Student: The target is a bacterial anti-sigma factor antagonist, or one domain of it: MASNFTITFEKGIVKIDLPSRLDATNTEGLQNDLKQFIGKKVEKLVFIATNLEYISSAGLRVIIFAKQKIGVDAHIFLIGASDAILNVVKMSGLDNFMTIQDSF

The starting design is a 73-residue minibinder: NNSMSKREEMKLFVKIVAEVFNLLDALLAAKSQEEREKIFEIVLKLEEKYKKRPRLRKYFKKERKKHKKIKNQ

In silico complex, binder last:
Amino acid sequence: MASNFTITFEKGIVKIDLPSRLDATNTEGLQNDLKQFIGKKVEKLVFIATNLEYISSAGLRVIIFAKQKIGVDAHIFLIGASDAILNVVKMSGLDNFMTIQDSF
Amino acid sequence: NNSMSKREEMKLFVKIVAEVFNLLDALLAAKSQEEREKIFEIVLKLEEKYKKRPRLRKYFKKERKKHKKIKNQ
């Protein structure tokens, strides 16, 4: 199947609309889609997590990949995440380089 | 010269967070106490190496608190 991710890039902002699950079955696809932004000037990288119900360690690694390869200078946002997702993100330490918000 | 820019400090910070994340993930997959002890040793060496960098020192202090229960198991 083609990409399962809605991704936009406008005015320096990459927005990724995450599905209900981000795990080993779909993270390679997301990572491949994100590679197109390597070397571009990205000011904000926004993960829309309003539909996200589950994230595995593979999913968390893709967020680390995005920060390392696309967004060292960018602000990374996690938008609309449930308490369950926030607990996973905080336990992994990724909250140290993300802004957690209800809306963008 | 010998000072890092804010950008290079963030690159280092994210790199070390990624390394610790991978080590903690390996800890969950470890099958022996010997393997767990080797992983903890690596994390402690990373903390010692970067203890003079304020952002990393704060990060490691926070991580020790979170994972205290795993260490005591």
């Amino acid at each position: 199947m083609a990409s399962n991710f809605t991704i936009t890039f406008e005015k320096g902002i990459v927005k990724i609309d995450l599905p209900s699950r981000l795990d080993a079955t779909n993270t390679e696809g997301l990572q491949n889609d994100l590679k197109q932004f390597i070397g571009k000037k990205v000011e904000k990288l926004v993960f829309i997590a309003t539909n996200l119900e589950y994230i595995s360690s593979a999913g968390l690694r893709v967020i680390i990949f995005a920060k390392q390869k696309i967004g060292v200078d960018a602000h990374i946002f996690l938008i609309g995440a449930s308490d369950a997702i926030l607990n996973v993100v905080k336990m992994s330490g990724l909250d140290n380089f993300m802004t957690i918000q209800d809306s963008f | 010269n010998n000072s890092m820019s804010k950008r290079e400090e963030m690159k280092l910070f994210v790199k070390i967070v990624a390394e610790v994340f991978n080590l903690l993930d390996a800890l969950l997959a470890a099958k022996s106490q010997e393997e767990r002890e080797k992983i903890f040793e690596i994390v402690l060496k990373l903390e010692e190496k970067y203890k003079k960098r304020p952002r990393l020192r704060k990060y490691f202090k926070k991580e020790r608190k979170k994972h205290k229960k795993i260490k005591n198991q």

How does it sit on the target?

Tutor: Mostly through helix 1. Binder F21 rests against target S57, L60, R61, I64 and S92, while binder N22 hydrogen-bonds to target R61 and binder D25 forms a salt bridge with it. Binder M10, K11, F13 and V14 cover a patch made of target K67, Q68, V72, N96 and F97, and binder R7 pairs with target D73. From helix 3, K62 pairs with target D95, and K66 reaches target K90 and M91. All structures and binding effects here are computed, not measured.

Student: In the first trial, does A18T push the binder's affinity up or down?

Tutor: Down, and sharply, in the prediction. Binder A18 only grazes target I64 and Q68, and with threonine there is no reliable bound pose. The gap may be too tight for a branched, polar side chain, which also suits a helix less well than alanine.

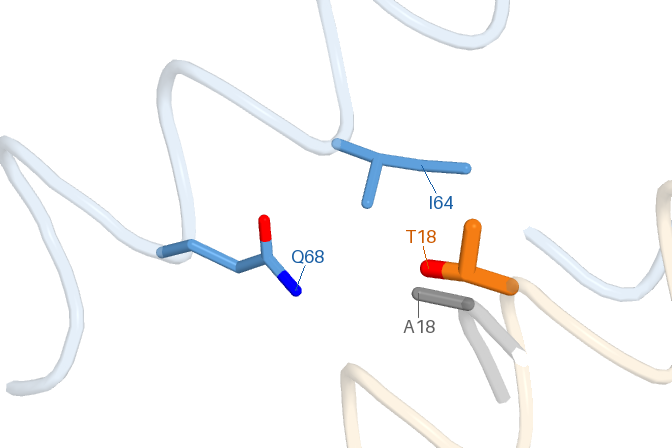
Binder A18T beside target I64 and Q68, with the old side chain gray, the new one orange and target residues blue. Throughout, dashed lines are the polar contacts of just the one model drawn; the discussion ignores those that don't recur across predictions.

Student: Do K11H and V14W together weaken or strengthen binding?

Tutor: They greatly weaken predicted binding. Binder K11 lies on target V72, and binder V14 among target K67, Q68 and F97, but the variant cannot be placed with confidence. Tryptophan may overfill the valine's space, though either replacement could be responsible.

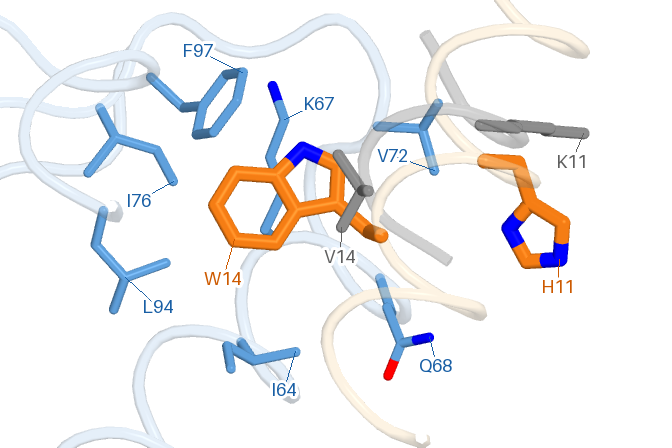
Binder V14W and K11H near target K67, Q68, V72 and F97.

Student: What would you expect from V14S, K66S and H67Y?

Tutor: Expect much weaker binding. The binder's position becomes uncertain. Serine would offer less nonpolar surface than V14, and is probably too short to copy K66's hydrogen bond to the target K90 backbone. Binder H67 has no consistent contact to lose, but the three effects cannot be separated.

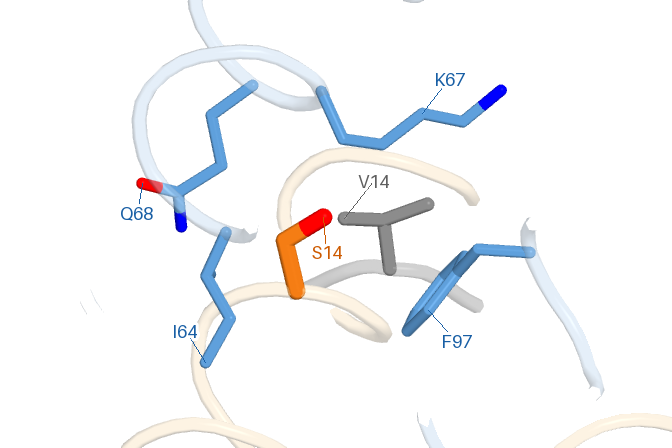
Binder V14S among target I64, K67, Q68 and F97.

Student: How would binding shift if the binder took on R36K, Y59F and E63Q?

Tutor: It is predicted to stay about level. Binder position 36 has no lasting contact either way. Position 59 trades a light touch on target N96 for packing on target G93, and position 63 still only brushes the region around target M91. Other contacts come and go, perhaps cancelling out. The starting design remains the running best.

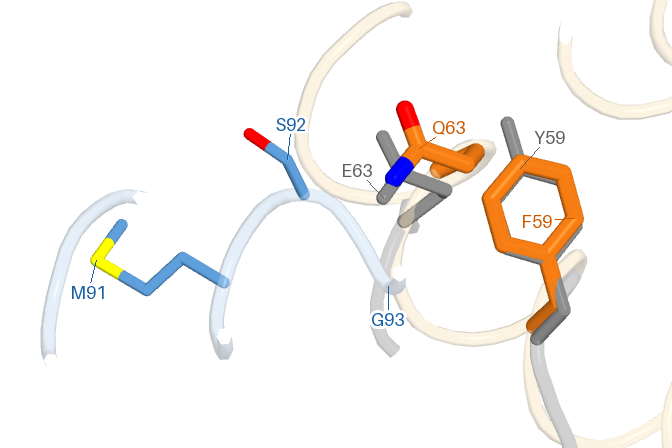
Binder E63Q and Y59F near target M91, S92 and G93, with the old binder laid onto the new pose.

Student: Are F13N, V17W and A18F likely to strengthen binding?

Tutor: No, modelled binding is far weaker. Binder F13 leans on target N96, while binder V17 and A18 lightly touch the surface around target F97 and I64. No dependable pose survives the replacements. Two large rings may push the helix away, since a light contact need not mean spare room.

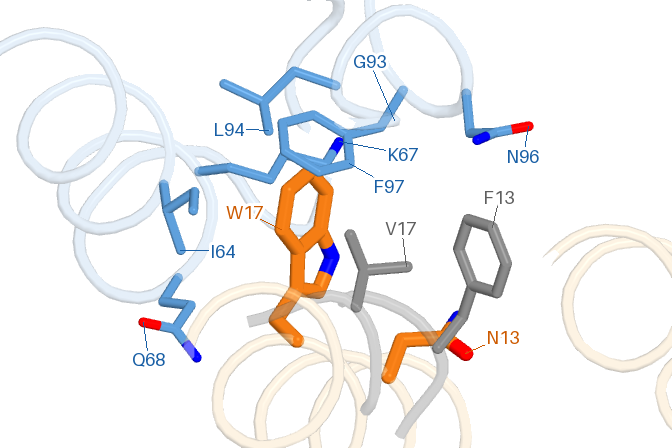
Binder V17W and F13N, laid onto the earlier pose, near target I64, G93, N96 and F97.

Student: Is binding worse or better with K15Y, E63A and K66R?

Tutor: Worse, as computed. Binder K15 and E63 make only glancing contacts, whereas K66 bonds to the target K90 backbone and lies along target M91. Arginine keeps the charge but may not fit the same way. With the variant's placement unclear, that is only a guess.

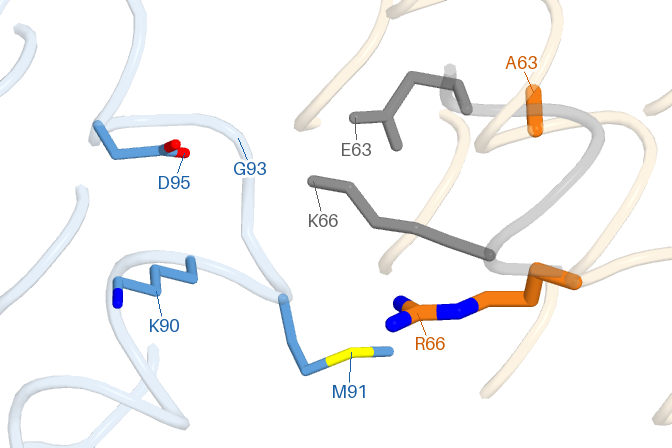
Binder K66R and E63A, laid onto the earlier pose, near target K90, M91, G93 and D95.

Student: Do F21I, N22D and D25L move affinity up or down?

Tutor: Predicted affinity goes down. All three original residues engage target R61, and the variant has no trustworthy pose. Isoleucine lacks the broad ring and leucine cannot form a salt bridge, so both are plausible costs, but this trial cannot judge any one replacement.

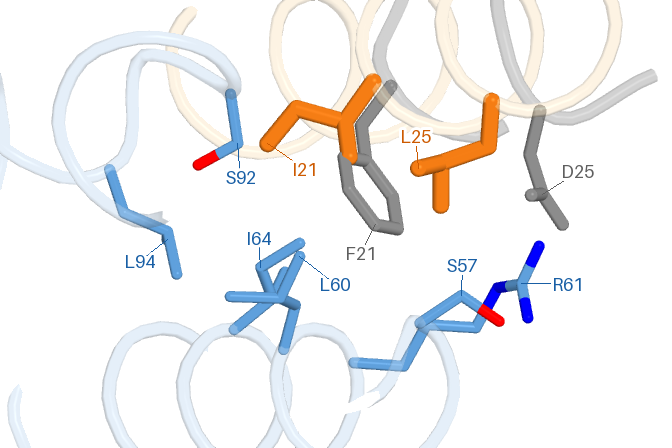
Binder F21I and D25L near target S57, L60, R61, I64 and S92.

Student: Does the combination F21M, K62F and K66T weaken or strengthen binding?

Tutor: It weakens computed binding severely. The binder finds no convincing position. Phenylalanine cannot keep K62's salt bridge to target D95, threonine has less reach than K66, and methionine swaps a rigid ring for a flexible chain. Both contacting helices may lose their hold at once.

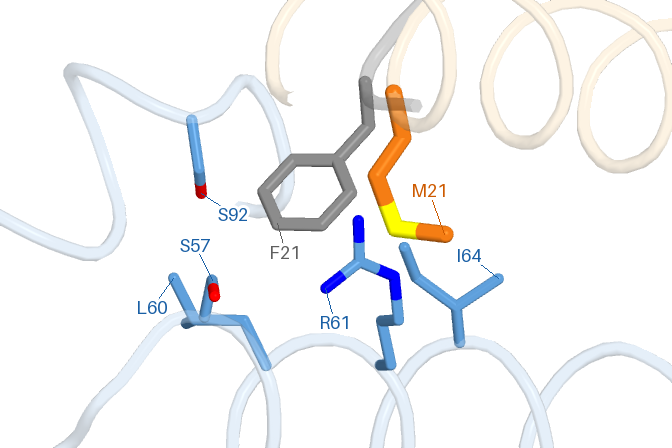
Binder F21M, laid onto the earlier pose, among target S57, L60, R61, I64 and S92.

Student: What would you expect from F21Y alone?

Tutor: Expect stronger binding, and this becomes the running best. Tyrosine keeps the ring against target S57, L60, R61 and S92, though no longer I64. Elsewhere, binder L24 settles on target M91, and binder Y59 on target N96. No hydrogen bond appears for the new hydroxyl, so the gain may reflect a small shift in seating.

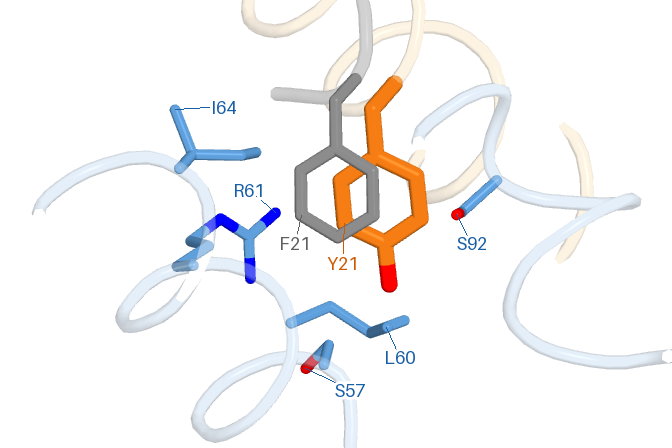
Binder F21Y among target S57, L60, R61, I64 and S92.

Student: How would binding shift if that design took on M10E?

Tutor: Hardly at all, by the prediction, so M10 stays. Methionine touches target K67 and V72, while glutamate gives up V72 and adds a salt bridge to K67. Binder K62 gains polar contacts with target D95 and N96, but binder L24 and K66 each lose a contact with target M91. The gains and losses seem to balance.

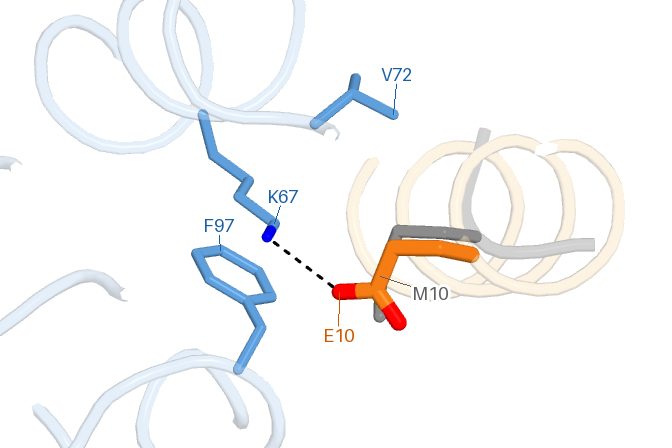
Binder M10E near target K67, V72 and F97.

Student: Are M4L, Y21F and H67F likely to strengthen binding?

Tutor: Yes, predicted binding is far stronger, making this the running best. The restored F21 touches the same target residues as the tyrosine. Binder D25 gains a hydrogen bond to target S57, and binder M10 leaves target V72. Only M4L, in a loop, and H67F, in helix 3, now differ from the start, so one or both presumably help. Neither contacts the target steadily, so the contacts do not explain so large a gain.

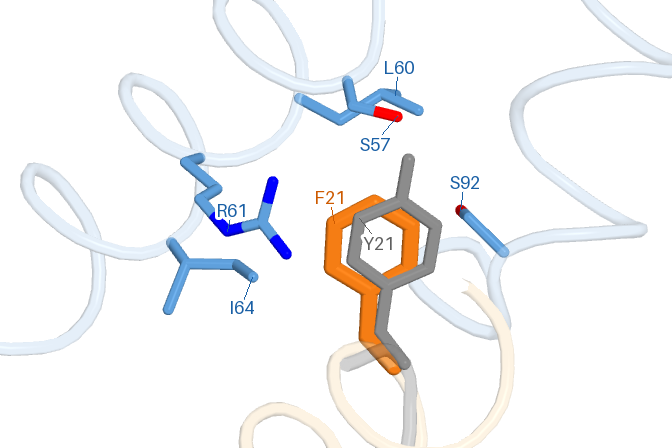
Binder Y21F among target S57, L60, R61, I64 and S92.

Student: Is binding worse or better with N22D and D25E?

Tutor: Better in the prediction, and both are carried forward. Binder D22 turns a hydrogen bond with target R61 into a salt bridge, while E25 keeps the links to target R61 and S57. Binder M10 also regains target V72. Two acids around one arginine plausibly suit this site, although the replacements are not tried separately. N22D also appears in an earlier losing set, which shows why a set's result cannot be pinned on each member.

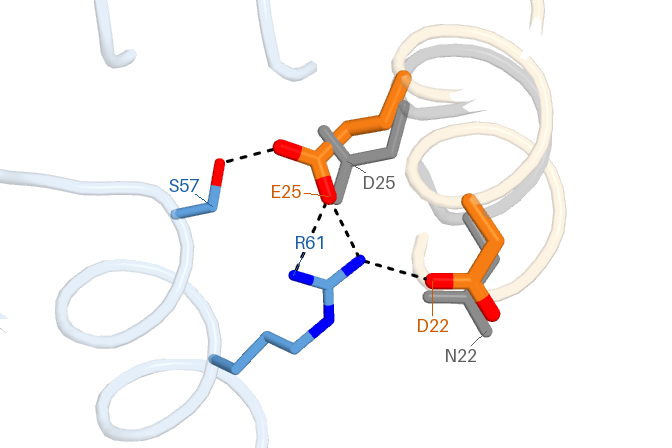
Binder D25E and N22D beside target S57 and R61.

Student: Would R7V, F21Y and E25D push affinity up or down?

Tutor: Far down, as modelled. Valine loses binder R7's salt bridge to target D73, and the shorter D25 keeps target R61 but loses the hydrogen bond to target S57. Tyrosine retains the ring's contacts and helps in an earlier design, so the lost polar links are the likelier causes.

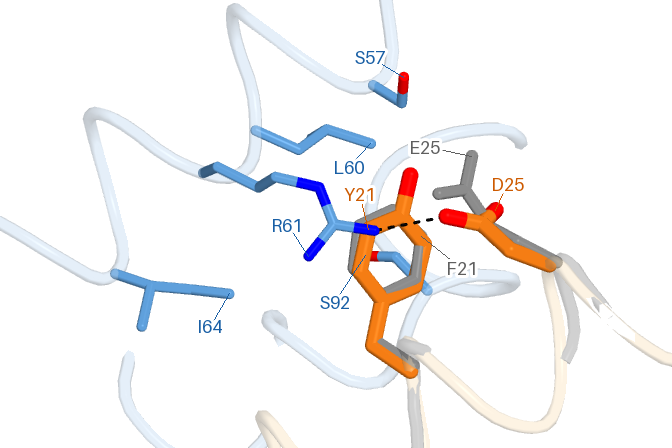
Binder F21Y and E25D near target S57, L60, R61, I64 and S92.

Student: Does F21I by itself weaken or strengthen binding?

Tutor: It weakens predicted binding greatly. Of the ring's partners, target S57, L60, R61 and S92, isoleucine keeps only S92, and binder Y59 comes off target N96. A side chain that branches next to the backbone seems poorly shaped for this site.

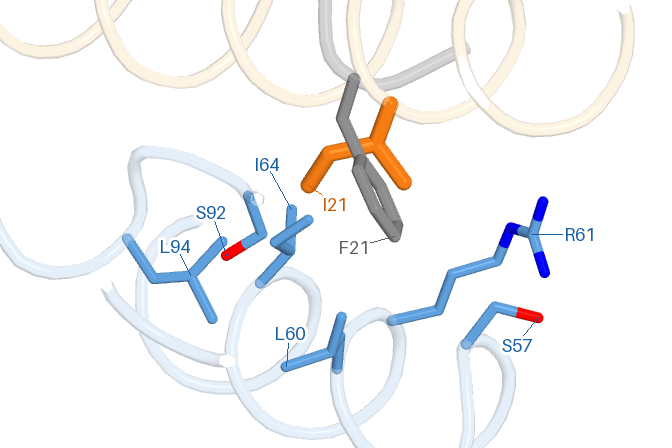
Binder F21I among target S57, L60, R61, I64, S92 and L94.

Student: What would you expect from L24F and I70V?

Tutor: Expect much weaker binding. In the running best, binder L24 and I70 both press on target M91, from different helices. Neither new residue holds a target contact, and binder A18 loses target I64. Phenylalanine may be too bulky, valine too short, or both.

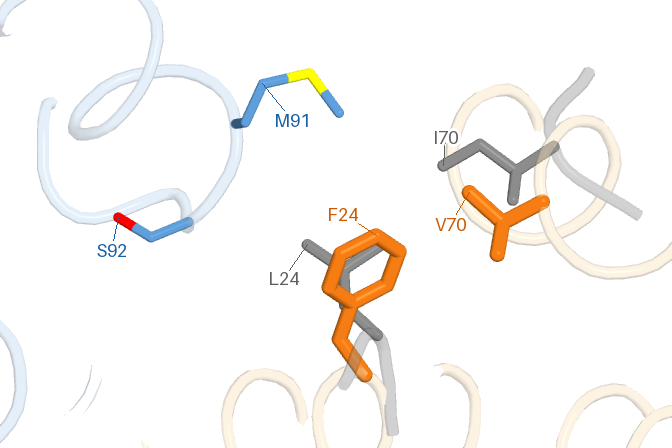
Binder L24F and I70V beside target M91 and S92.

Student: How would binding shift with F21L?

Tutor: It is expected to stay about the same, so F21 is kept. Leucine loses target S57 and L60 but holds R61 and S92. Set beside isoleucine, which is the same size, this suggests that shape and reaching target R61 matter more than aromaticity.

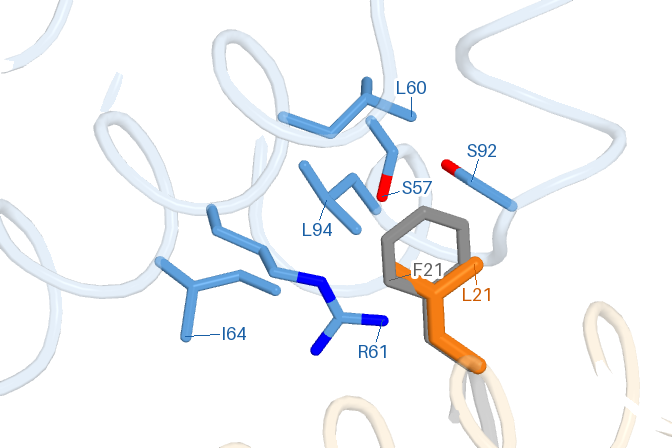
Binder F21L among target S57, L60, R61, I64, S92 and L94.

Student: Which design comes out best overall?

Tutor: The one carrying M4L, N22D, D25E and H67F, which has a confidently modelled interface and far stronger predicted binding than the start: NNSLSKREEMKLFVKIVAEVFDLLEALLAAKSQEEREKIFEIVLKLEEKYKKRPRLRKYFKKERKKFKKIKNQ

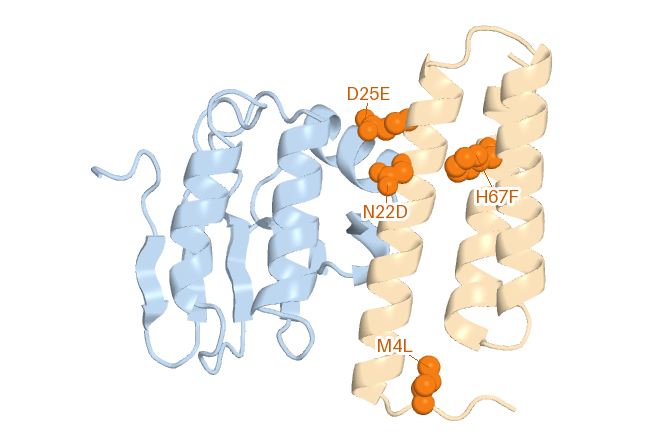
The final complex, with the target pale blue, the binder pale orange and side chains that differ from the start as orange spheres.

Student: So what does this target want from a binder?

Tutor: The predictions favor a helix that both packs against target R61 and complements its charge. That means phenylalanine at binder position 21, with tyrosine or leucine workable in some designs, and acids at 22 and 25, where glutamate also reaches target S57. They favor keeping binder R7 for target D73, binder L24 and I70 around target M91, and compact nonpolar residues at 14, 17 and 18 facing target F97 and I64. Binder L4 and F67 are favored as a pair, for reasons the contacts leave open.

They disfavor isoleucine at 21 and threonine at 18, each tried alone. Less certainly, because the evidence comes from combined replacements, they disfavor large rings at binder positions 14, 17, 18 and 24, replacing binder K66, and removing the charges that pair with target R61, D73 and D95.